# Shaping a nanobody against a Nocardia phosphopantetheine-binding protein

The target was a phosphopantetheine-binding protein from Nocardia: MTSSIEEQIGRIIAGLAPKADISIEPNSRLVEDLGFNSLILLELAIALEAEFSLPDLDPSAAAQIVTVADVIELTVGRLPAAESEPV

The starting binder was a 120-residue nanobody: EVQLVESGGGLVQAGGSLRLSCAASGFTVETTSTYWYRQAPGKEREWVAAILRTGLTLYADSVKGRFTISRDNSKNTVYLQMNSLKPEDTAVYYCNVNIPISAPYGDDYWGQGTQVTVSS

Predicted structure:
Amino acid sequence: MTSSIEEQIGRIIAGLAPKADISIEPNSRLVEDLGFNSLILLELAIALEAEFSLPDLDPSAAAQIVTVADVIELTVGRLPAAESEPV
Amino acid sequence: EVQLVESGGGLVQAGGSLRLSCAASGFTVETTSTYWYRQAPGKEREWVAAILRTGLTLYADSVKGRFTISRDNSKNTVYLQMNSLKPEDTAVYYCNVNIPISAPYGDDYWGQGTQVTVSS
Repeated sequence: MTSSIEEQIGRIIAGLAPKADISIEPNSRLVEDLGFNSLILLELAIALEAEFSLPDLDPSAAAQIVTVADVIELTVGRLPAAESEPV
Repeated sequence: EVQLVESGGGLVQAGGSLRLSCAASGFTVETTSTYWYRQAPGKEREWVAAILRTGLTLYADSVKGRFTISRDNSKNTVYLQMNSLKPEDTAVYYCNVNIPISAPYGDDYWGQGTQVTVSS
């Protein structure tokens, strides 16, 4: 499997974005550029939690996410397998 | 006041290397995601690379393995090391930051750009 986490996150965002013809870049703003609203942001949080086995995300953390890069940082910083694997 | 100044562009032969600098003031690059974009004549501006607040680096597929983004926090400067340059890399290169001054959406700031020309 050569697909990066960044590519996986990009696919999830593209699948939720109302504006399908827009190139998704790390500086793309979810609301202003991709057309996200608060419901789609919630759906994004749920999809990320399910895909990457993340703990439940605080709604206030979701409100601080502006760009695709913010989503990537949040997700990468919370990956449980890399950080919490026991010996 | 937020300012970004790109430098380091120039004319270079295909296969050559060039390092761009983005000198920042009014904010700290160490805690700010910084982006490089480029725009070739007659084309849309395209994203090239990013260095995120945590230091995570991201690259467009067209430049992966050839370009490296980095930052020097003591100089408050972000760099783009461009190796194995191709004529299709010819463009004006811009650095960009999004800084949340207005609460939910942040504001975009752009430099004036630096020209990179790669001859075959």

The site comprised target helices and the loops around Glu25–Arg29 and Ile65–Thr67, mixing charged and nonpolar residues. Numbering is sequential along each chain and follows no antibody scheme. All structures and outcomes were computed, and none was measured experimentally. Each variant was made from the running best, and its changes were carried forward only where stated.

## CDR1 and CDR3

The first variant combined Tyr35→Arg in CDR1 with Tyr105→Arg in CDR3. Neither tyrosine had assignable contacts, because the starting design could not be placed reliably. The variant scored below the start and was also unplaced, leaving no structural explanation.

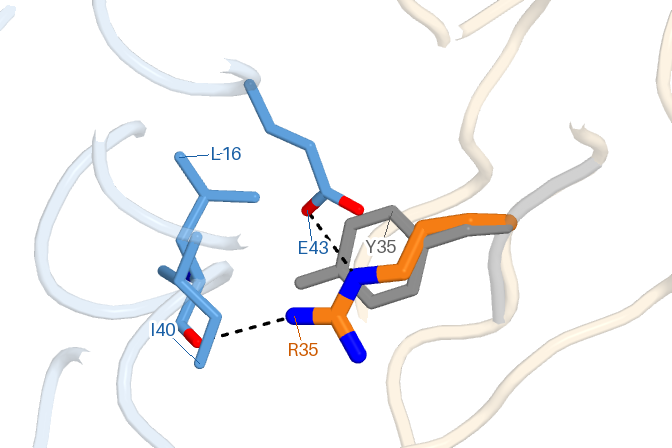
Tyr35→Arg near target Leu16, Ile40 and Glu43, with the old binder overlaid on the new pose (old side chain gray, new orange, target blue). Throughout, dashed lines are the polar contacts of just the one model drawn; the description keeps to bonds found in a majority of the models.

Pro104→Asn altered another CDR3 residue without defined partners. It scored far above the start and became the running best. Asn104 rested against target Leu41 and hydrogen-bonded to the backbone of Ala62 and Ile65, while its own backbone bonded to that of target Ala63. Proline has neither a polar side chain nor a backbone NH, so these bonds probably anchored the loop.

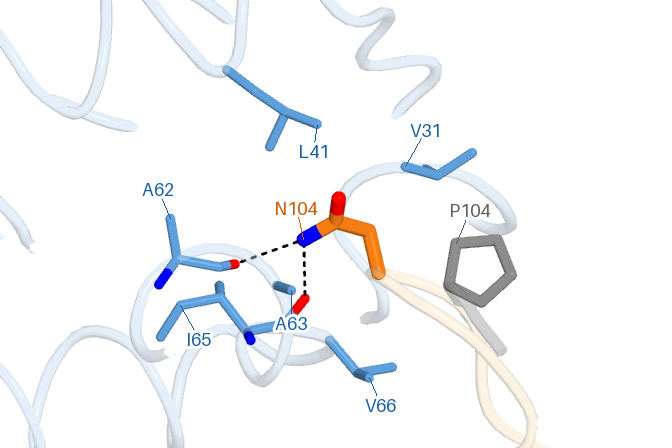
Pro104→Asn, overlaid on the new pose, with target Leu41, Ala62, Ala63 and Ile65.

## CDR2, CDR3 and the charged surface

Leu58→Phe, Pro100→Ile, Gly106→Arg and Asp108→Leu came together. Leu58 had touched target Glu6 and Pro26, and Pro100 had grazed Val66. The Gly106 backbone had bonded to target Arg29 and Glu32, and Asp108 had formed a salt bridge with Arg29. The set was predicted to diminish binding sharply. No reliable placement remained, possibly because arginine crowded the space where glycine had approached the target.

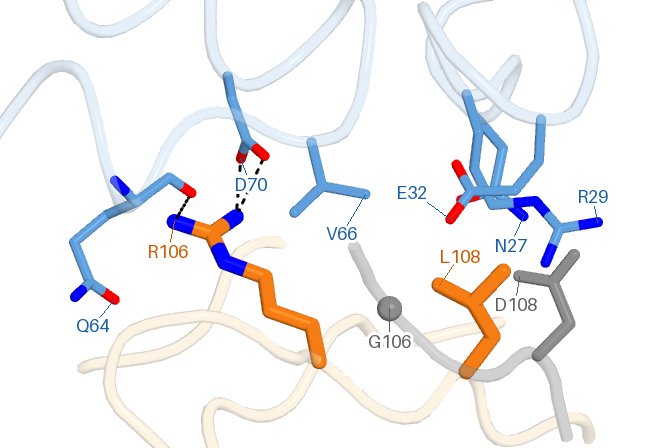
Gly106→Arg and Asp108→Leu near target Asn27, Arg29 and Glu32.

Another variant carried Arg53→Lys, Thr54→Ser, Pro100→Arg and Tyr105→Arg. Arg53 had paired with target Asp70 and Glu73, and Thr54 had bonded to Glu73. Pro100 had brushed target Val66, and Tyr105 had lain against Val31 and Glu32. This variant scored above the running best, and all four changes were kept.

Lys53 retained the salt bridge to target Asp70, and Ser54 the bonds to Glu73. Arg100 bonded to the backbone of target Ala63 and lay along Gln64 and Val66, while Arg105 met Glu32. Longer reach at position 100 and added positive charge near an acidic surface may have helped, although no change was isolated.

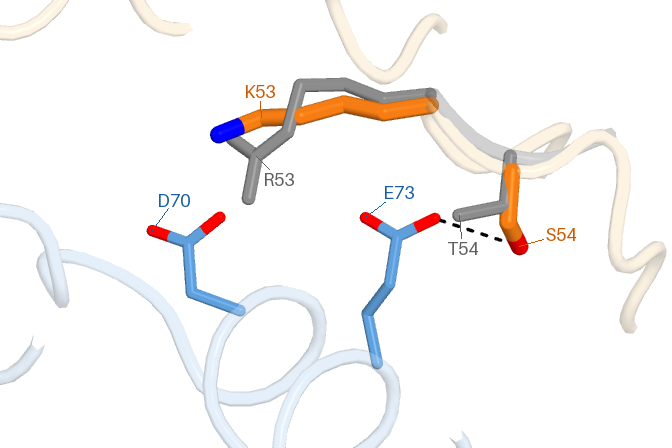
Arg53→Lys and Thr54→Ser beside target Asp70 and Glu73.

## Packing around target Ala63 and Ala69

Ala103→Tyr enlarged a residue that touched target Ala63. The variant scored below the running best. Tyrosine found no new partner, and binder Arg100 lost its bond to Ala63, suggesting that the ring disturbed the loop.

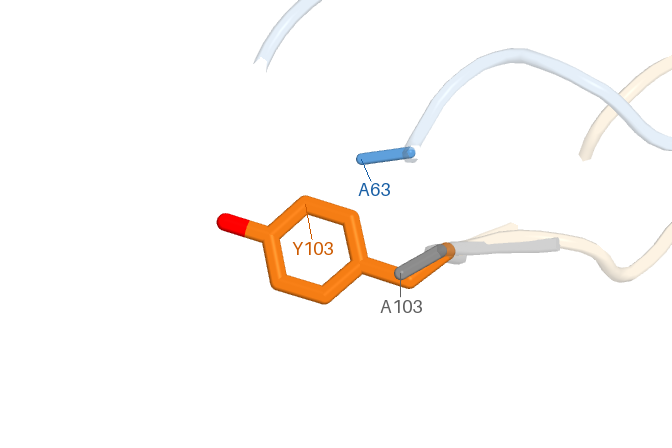
Ala103→Tyr beside target Ala63.

Tyr35→Lys replaced a ring lying against target Pro26, Asn27 and Ala69. It was predicted to diminish binding. Lysine missed Ala69, and binder Asn96 and Arg100 lost hydrogen bonds, despite gains elsewhere. A broad ring probably filled this uncharged patch better than a flexible, charged chain.

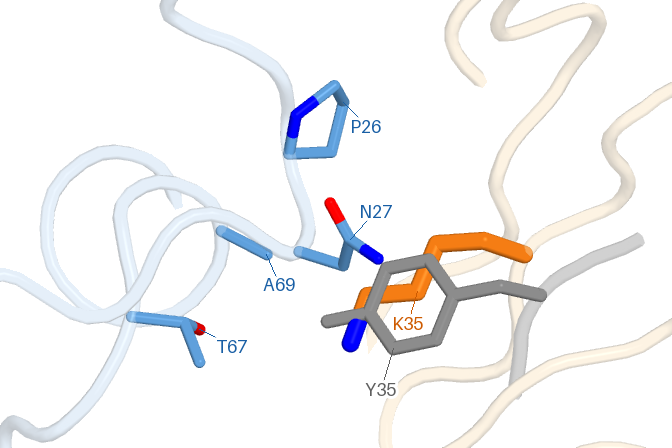
Tyr35→Lys with target Pro26, Asn27, Thr67 and Ala69.

Leu52→Val shortened a side chain touching target Ala69 and Glu73. The result scored below the running best. Valine reached only Glu73, so poorer packing was a plausible cause, though contacts also shifted elsewhere.

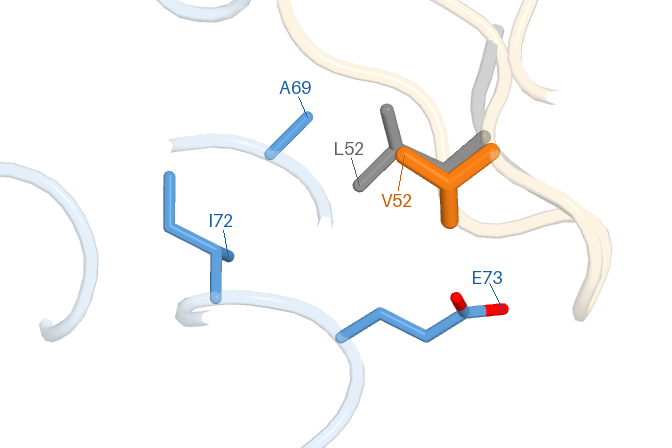
Leu52→Val with target Ala69, Ile72 and Glu73.

## The CDR3 hydrogen bonds and their surroundings

Leu52→Val was then joined by Asn98→His, Gly106→Tyr and Asp108→Glu. Besides the leucine contacts, these involved Asn98 against target Arg29 and Thr67, the Gly106 bonds to target Arg29 and Glu32, and the Asp108 links to target Asn27 and Arg29. The combination scored far below the running best. It could not be placed with confidence, and bulk at position 106 was again one possible cause.

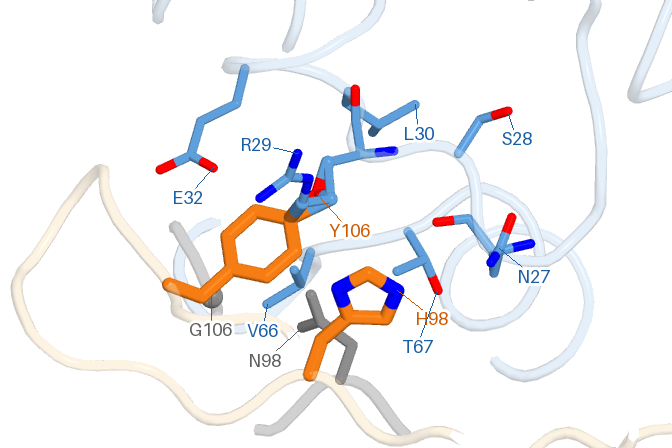
Gly106→Tyr and Asn98→His near target Arg29, Glu32 and Thr67.

Asn104→Gly and Asp108→Asn changed, respectively, the residue bonded to target Ala62, Ala63 and Ile65 and the one paired with target Arg29. Together they were predicted to diminish binding. Gly104 made only glancing contacts, while Asn108 kept the bond to target Asn27 without the salt bridge. Losing the bonds at position 104 probably contributed.

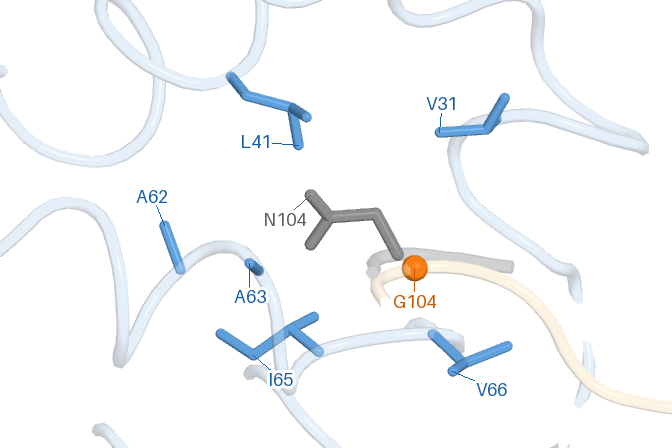
Asn104→Gly with target Leu41, Ala62, Ala63 and Ile65.

Ser33→Phe, Lys53→Tyr, Ala103→Leu and Asp108→Ile followed. On the target, the serine had grazed Glu73, the lysine had paired with Asp70, the alanine had touched Ala63, and the aspartate had engaged Asn27 and Arg29. The variant scored far below the running best. Phe33 gained packing against target Ala69, Asp70 and Glu73, but this apparently could not offset the polar bonds lost at positions 53 and 108.

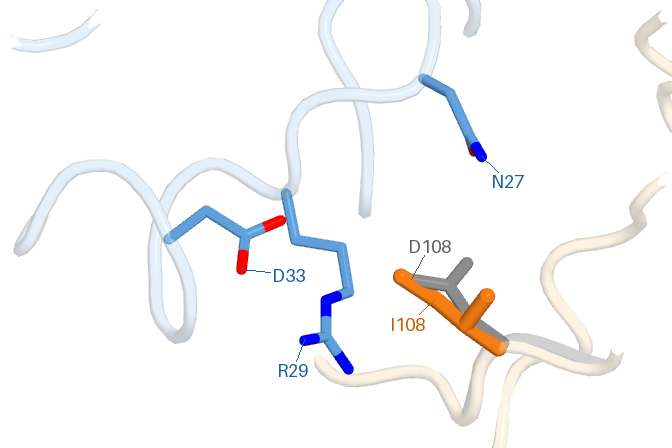
Asp108→Ile near target Asn27, Arg29 and Asp33.

## CDR2 and the acidic side chains

Leu56→Glu was paired with Asp108→Ser. Leu56 had lightly touched target Glu6 and Ile72, and Asp108 had engaged target Asn27 and Arg29. The pair was predicted to diminish binding. Glu56 sat near target Glu6, where repulsion was likely, and Ser108 only skimmed Arg29, without a bond to Asn27.

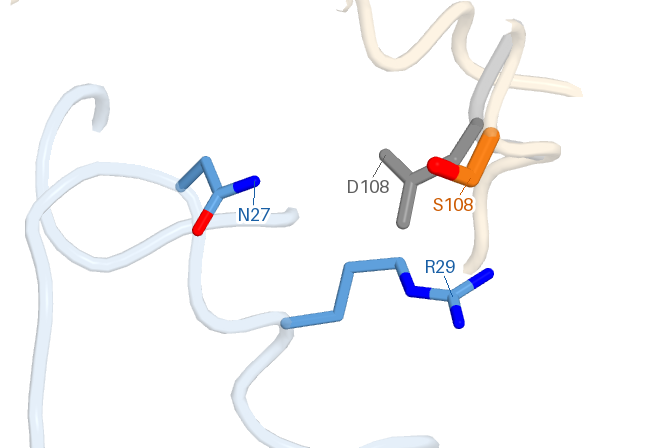
Asp108→Ser beside target Asn27 and Arg29.

Tyr35→Lys, Leu52→Val, Ser54→Val and Leu56→Phe were applied together. Tyr35 and Leu52 had shared target Ala69, Ser54 had bonded to target Glu73, and Leu56 had grazed target Glu6 and Ile72. This variant scored far below the running best and had no dependable pose. The first two changes had each been unfavorable alone, and removing the serine hydroxyl may have added to the cost.

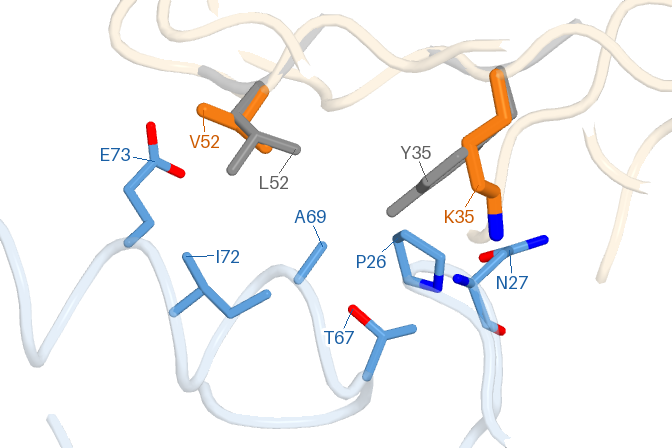
Tyr35→Lys and Leu52→Val, overlaid on the earlier pose, with target Pro26, Asn27, Ala69 and Glu73.

Leu56→Gly and Arg105→Glu replaced residues that brushed target Glu6 and lay against target Glu32, respectively. The changes were predicted to diminish binding. Gly56 had no lasting contact, and Glu105 placed a negative charge against Glu32, probably an unfavorable pairing.

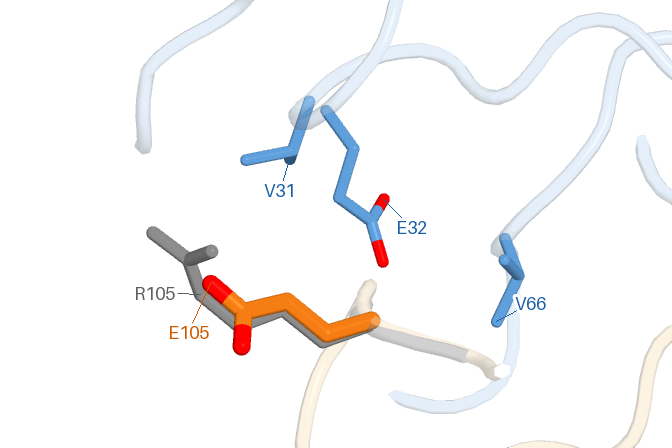
Arg105→Glu with target Val31, Glu32 and Val66.

In the next variant, Leu52→Ile and Lys53→Tyr altered contacts with target Ala69, Asp70 and Glu73, while Arg100→Lys and Arg105→Asn altered those with target Ala63, Gln64, Val66 and Glu32. It scored far below the running best. Ile52 packed much as leucine had, Lys100 paired with Asp70, and Asn105 bonded to Glu32. These apparently did not compensate for losing the Lys53 bonds and the Arg100 bond to Ala63.

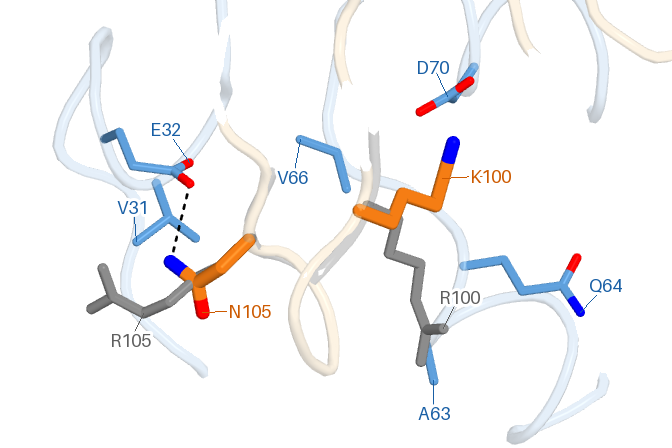
Arg100→Lys and Arg105→Asn near target Glu32, Ala63, Val66 and Asp70.

## Contacts across the three binder loops

Leu52→Lys, Asn104→Asp, Arg105→Lys and Asp107→Phe were combined. On the target, the leucine had touched Ala69 and Glu73, the asparagine the backbone around Ala63, the arginine Glu32, and the aspartate, faintly, Arg29. The set was predicted to diminish binding greatly, and no trustworthy pose emerged. One possible reason was that aspartate's side chain cannot donate hydrogen bonds to backbone carbonyls as asparagine's can.

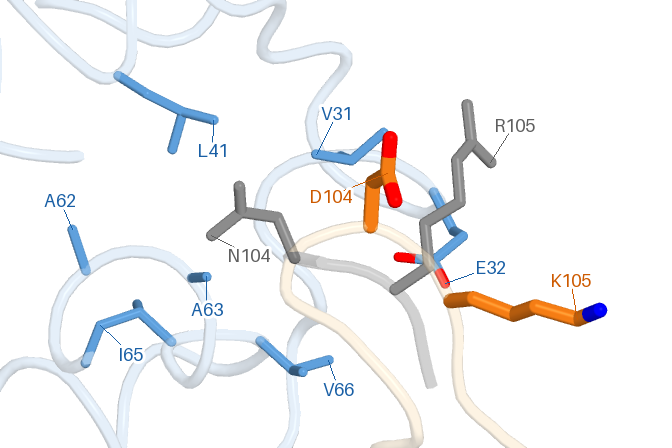
Asn104→Asp and Arg105→Lys, overlaid on the earlier pose, with target Glu32, Leu41, Ala62 and Ile65.

Lys53→Arg and Ser54→Asn, at positions bonded to target Asp70 and Glu73, accompanied Ala103→Ile and Asn104→Gly, at positions engaging target Ala63 and its neighbors. The variant scored far below the running best. Arg53 paired with both acids, but Asn54 lacked the side-chain bond to Glu73. Ile103 shifted to target Leu41, and Gly104 made backbone bonds to target Val31 and Ile65, suggesting a less favorable seating of CDR3.

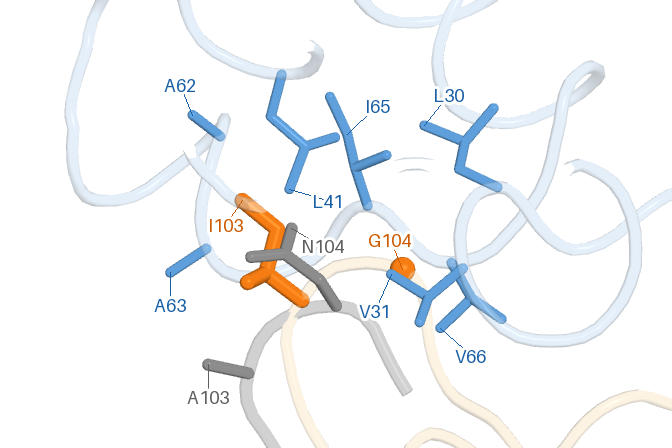
Asn104→Gly and Ala103→Ile with target Val31, Leu41, Ala63 and Ile65.

Leu56→Arg came with Asp108→Asn. Leu56 had grazed target Glu6 and Ile72, while Asp108 had engaged target Asn27 and Arg29 close to target Asp33. The pair was predicted to boost binding and was carried forward. Arg56 formed a salt bridge with Glu6 and lay against target Val76. Asn108 kept the Asn27 bond, shedding both the Arg29 salt bridge and the like-charge encounter with Asp33. Better charge matching was the likely reason, though the two contributions were not separated.

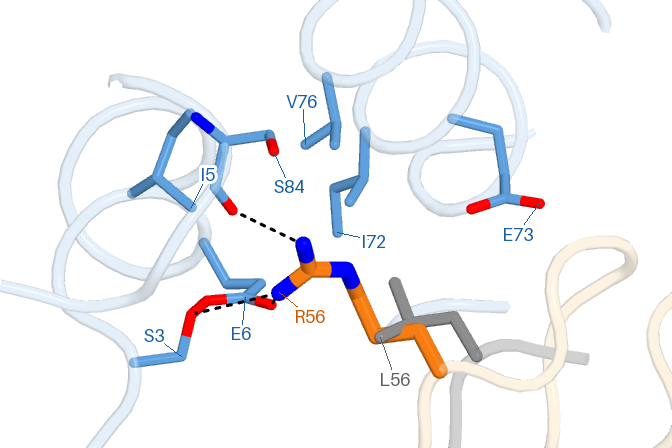
Leu56→Arg with target Glu6, Ile72 and Val76.

Ser33→Thr, Tyr35→Arg, Leu58→Ser and Ser102→Gln were made on this background. The serines had brushed target Ala69 and Ala63, while Tyr35 and Leu58 had both rested on target Pro26. Scoring far below the running best, the variant also lacked a reliable placement. Lost packing around Pro26 may have been responsible.

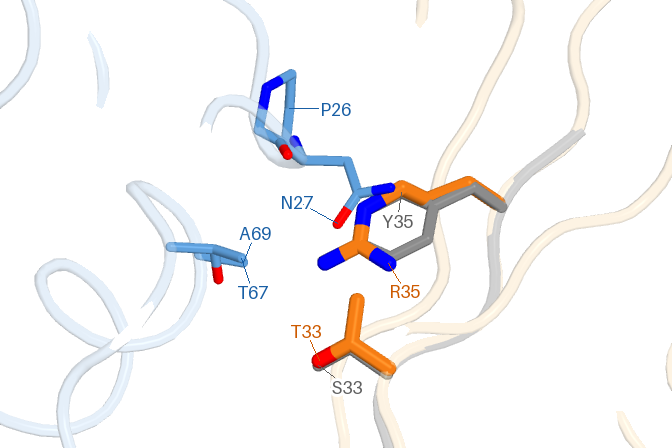
Tyr35→Arg and Ser33→Thr, overlaid on the earlier pose, with target Pro26, Asn27 and Ala69.

Ser33→Thr was also combined with Arg100→Lys, Ser102→Asn and Asn104→Ile. The serines had made the same faint contacts, whereas Arg100 and Asn104 had bonded to the target backbone around Ala63. These changes were predicted to diminish binding markedly. Thr33 and Asn102 remained peripheral, and neither Lys100 nor Ile104 kept the backbone bonds, which probably accounted for much of the loss.

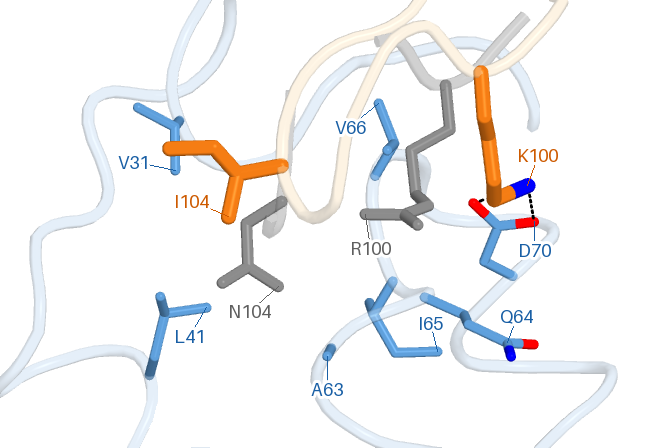
Asn104→Ile and Arg100→Lys with target Leu41, Ala63, Gln64 and Ile65.

## The interface as a whole

The best design overall scored far above the start and had a confidently predicted interface. It carried Arg53→Lys, Thr54→Ser, Leu56→Arg, Pro100→Arg, Pro104→Asn, Tyr105→Arg and Asp108→Asn.

Its sequence was: EVQLVESGGGLVQAGGSLRLSCAASGFTVETTSTYWYRQAPGKEREWVAAILKSGRTLYADSVKGRFTISRDNSKNTVYLQMNSLKPEDTAVYYCNVNIRISANRGDNYWGQGTQVTVSS

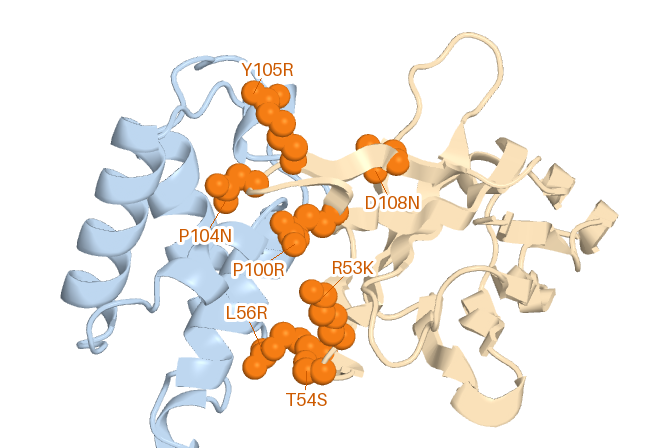
The final complex, with the target pale blue, the binder pale orange and side chains differing from the start as orange spheres.

The predictions most clearly favored asparagine at binder position 104, where a neutral amide could bond to the target backbone. They also favored basic side chains facing the target's acids: Lys53 at Asp70, Arg56 at Glu6 and Arg105 at Glu32. Arg100 reached the backbone of target Ala63, a small hydroxyl at position 54 suited target Glu73, and Asn108 bonded to target Asn27. Apart from Asn104, these preferences rested on combined changes.

Packing was best served by an aromatic ring at binder position 35 and leucine at 52, both against target Ala69, with Leu58 and framework Trp47 covering target Pro26. The predictions argued against bulk at binder position 103 and, less certainly, 106. They also disfavored acids at 56 or 105, basic residues at 35, and exchanging the hydrogen-bonding side chains for hydrophobic ones.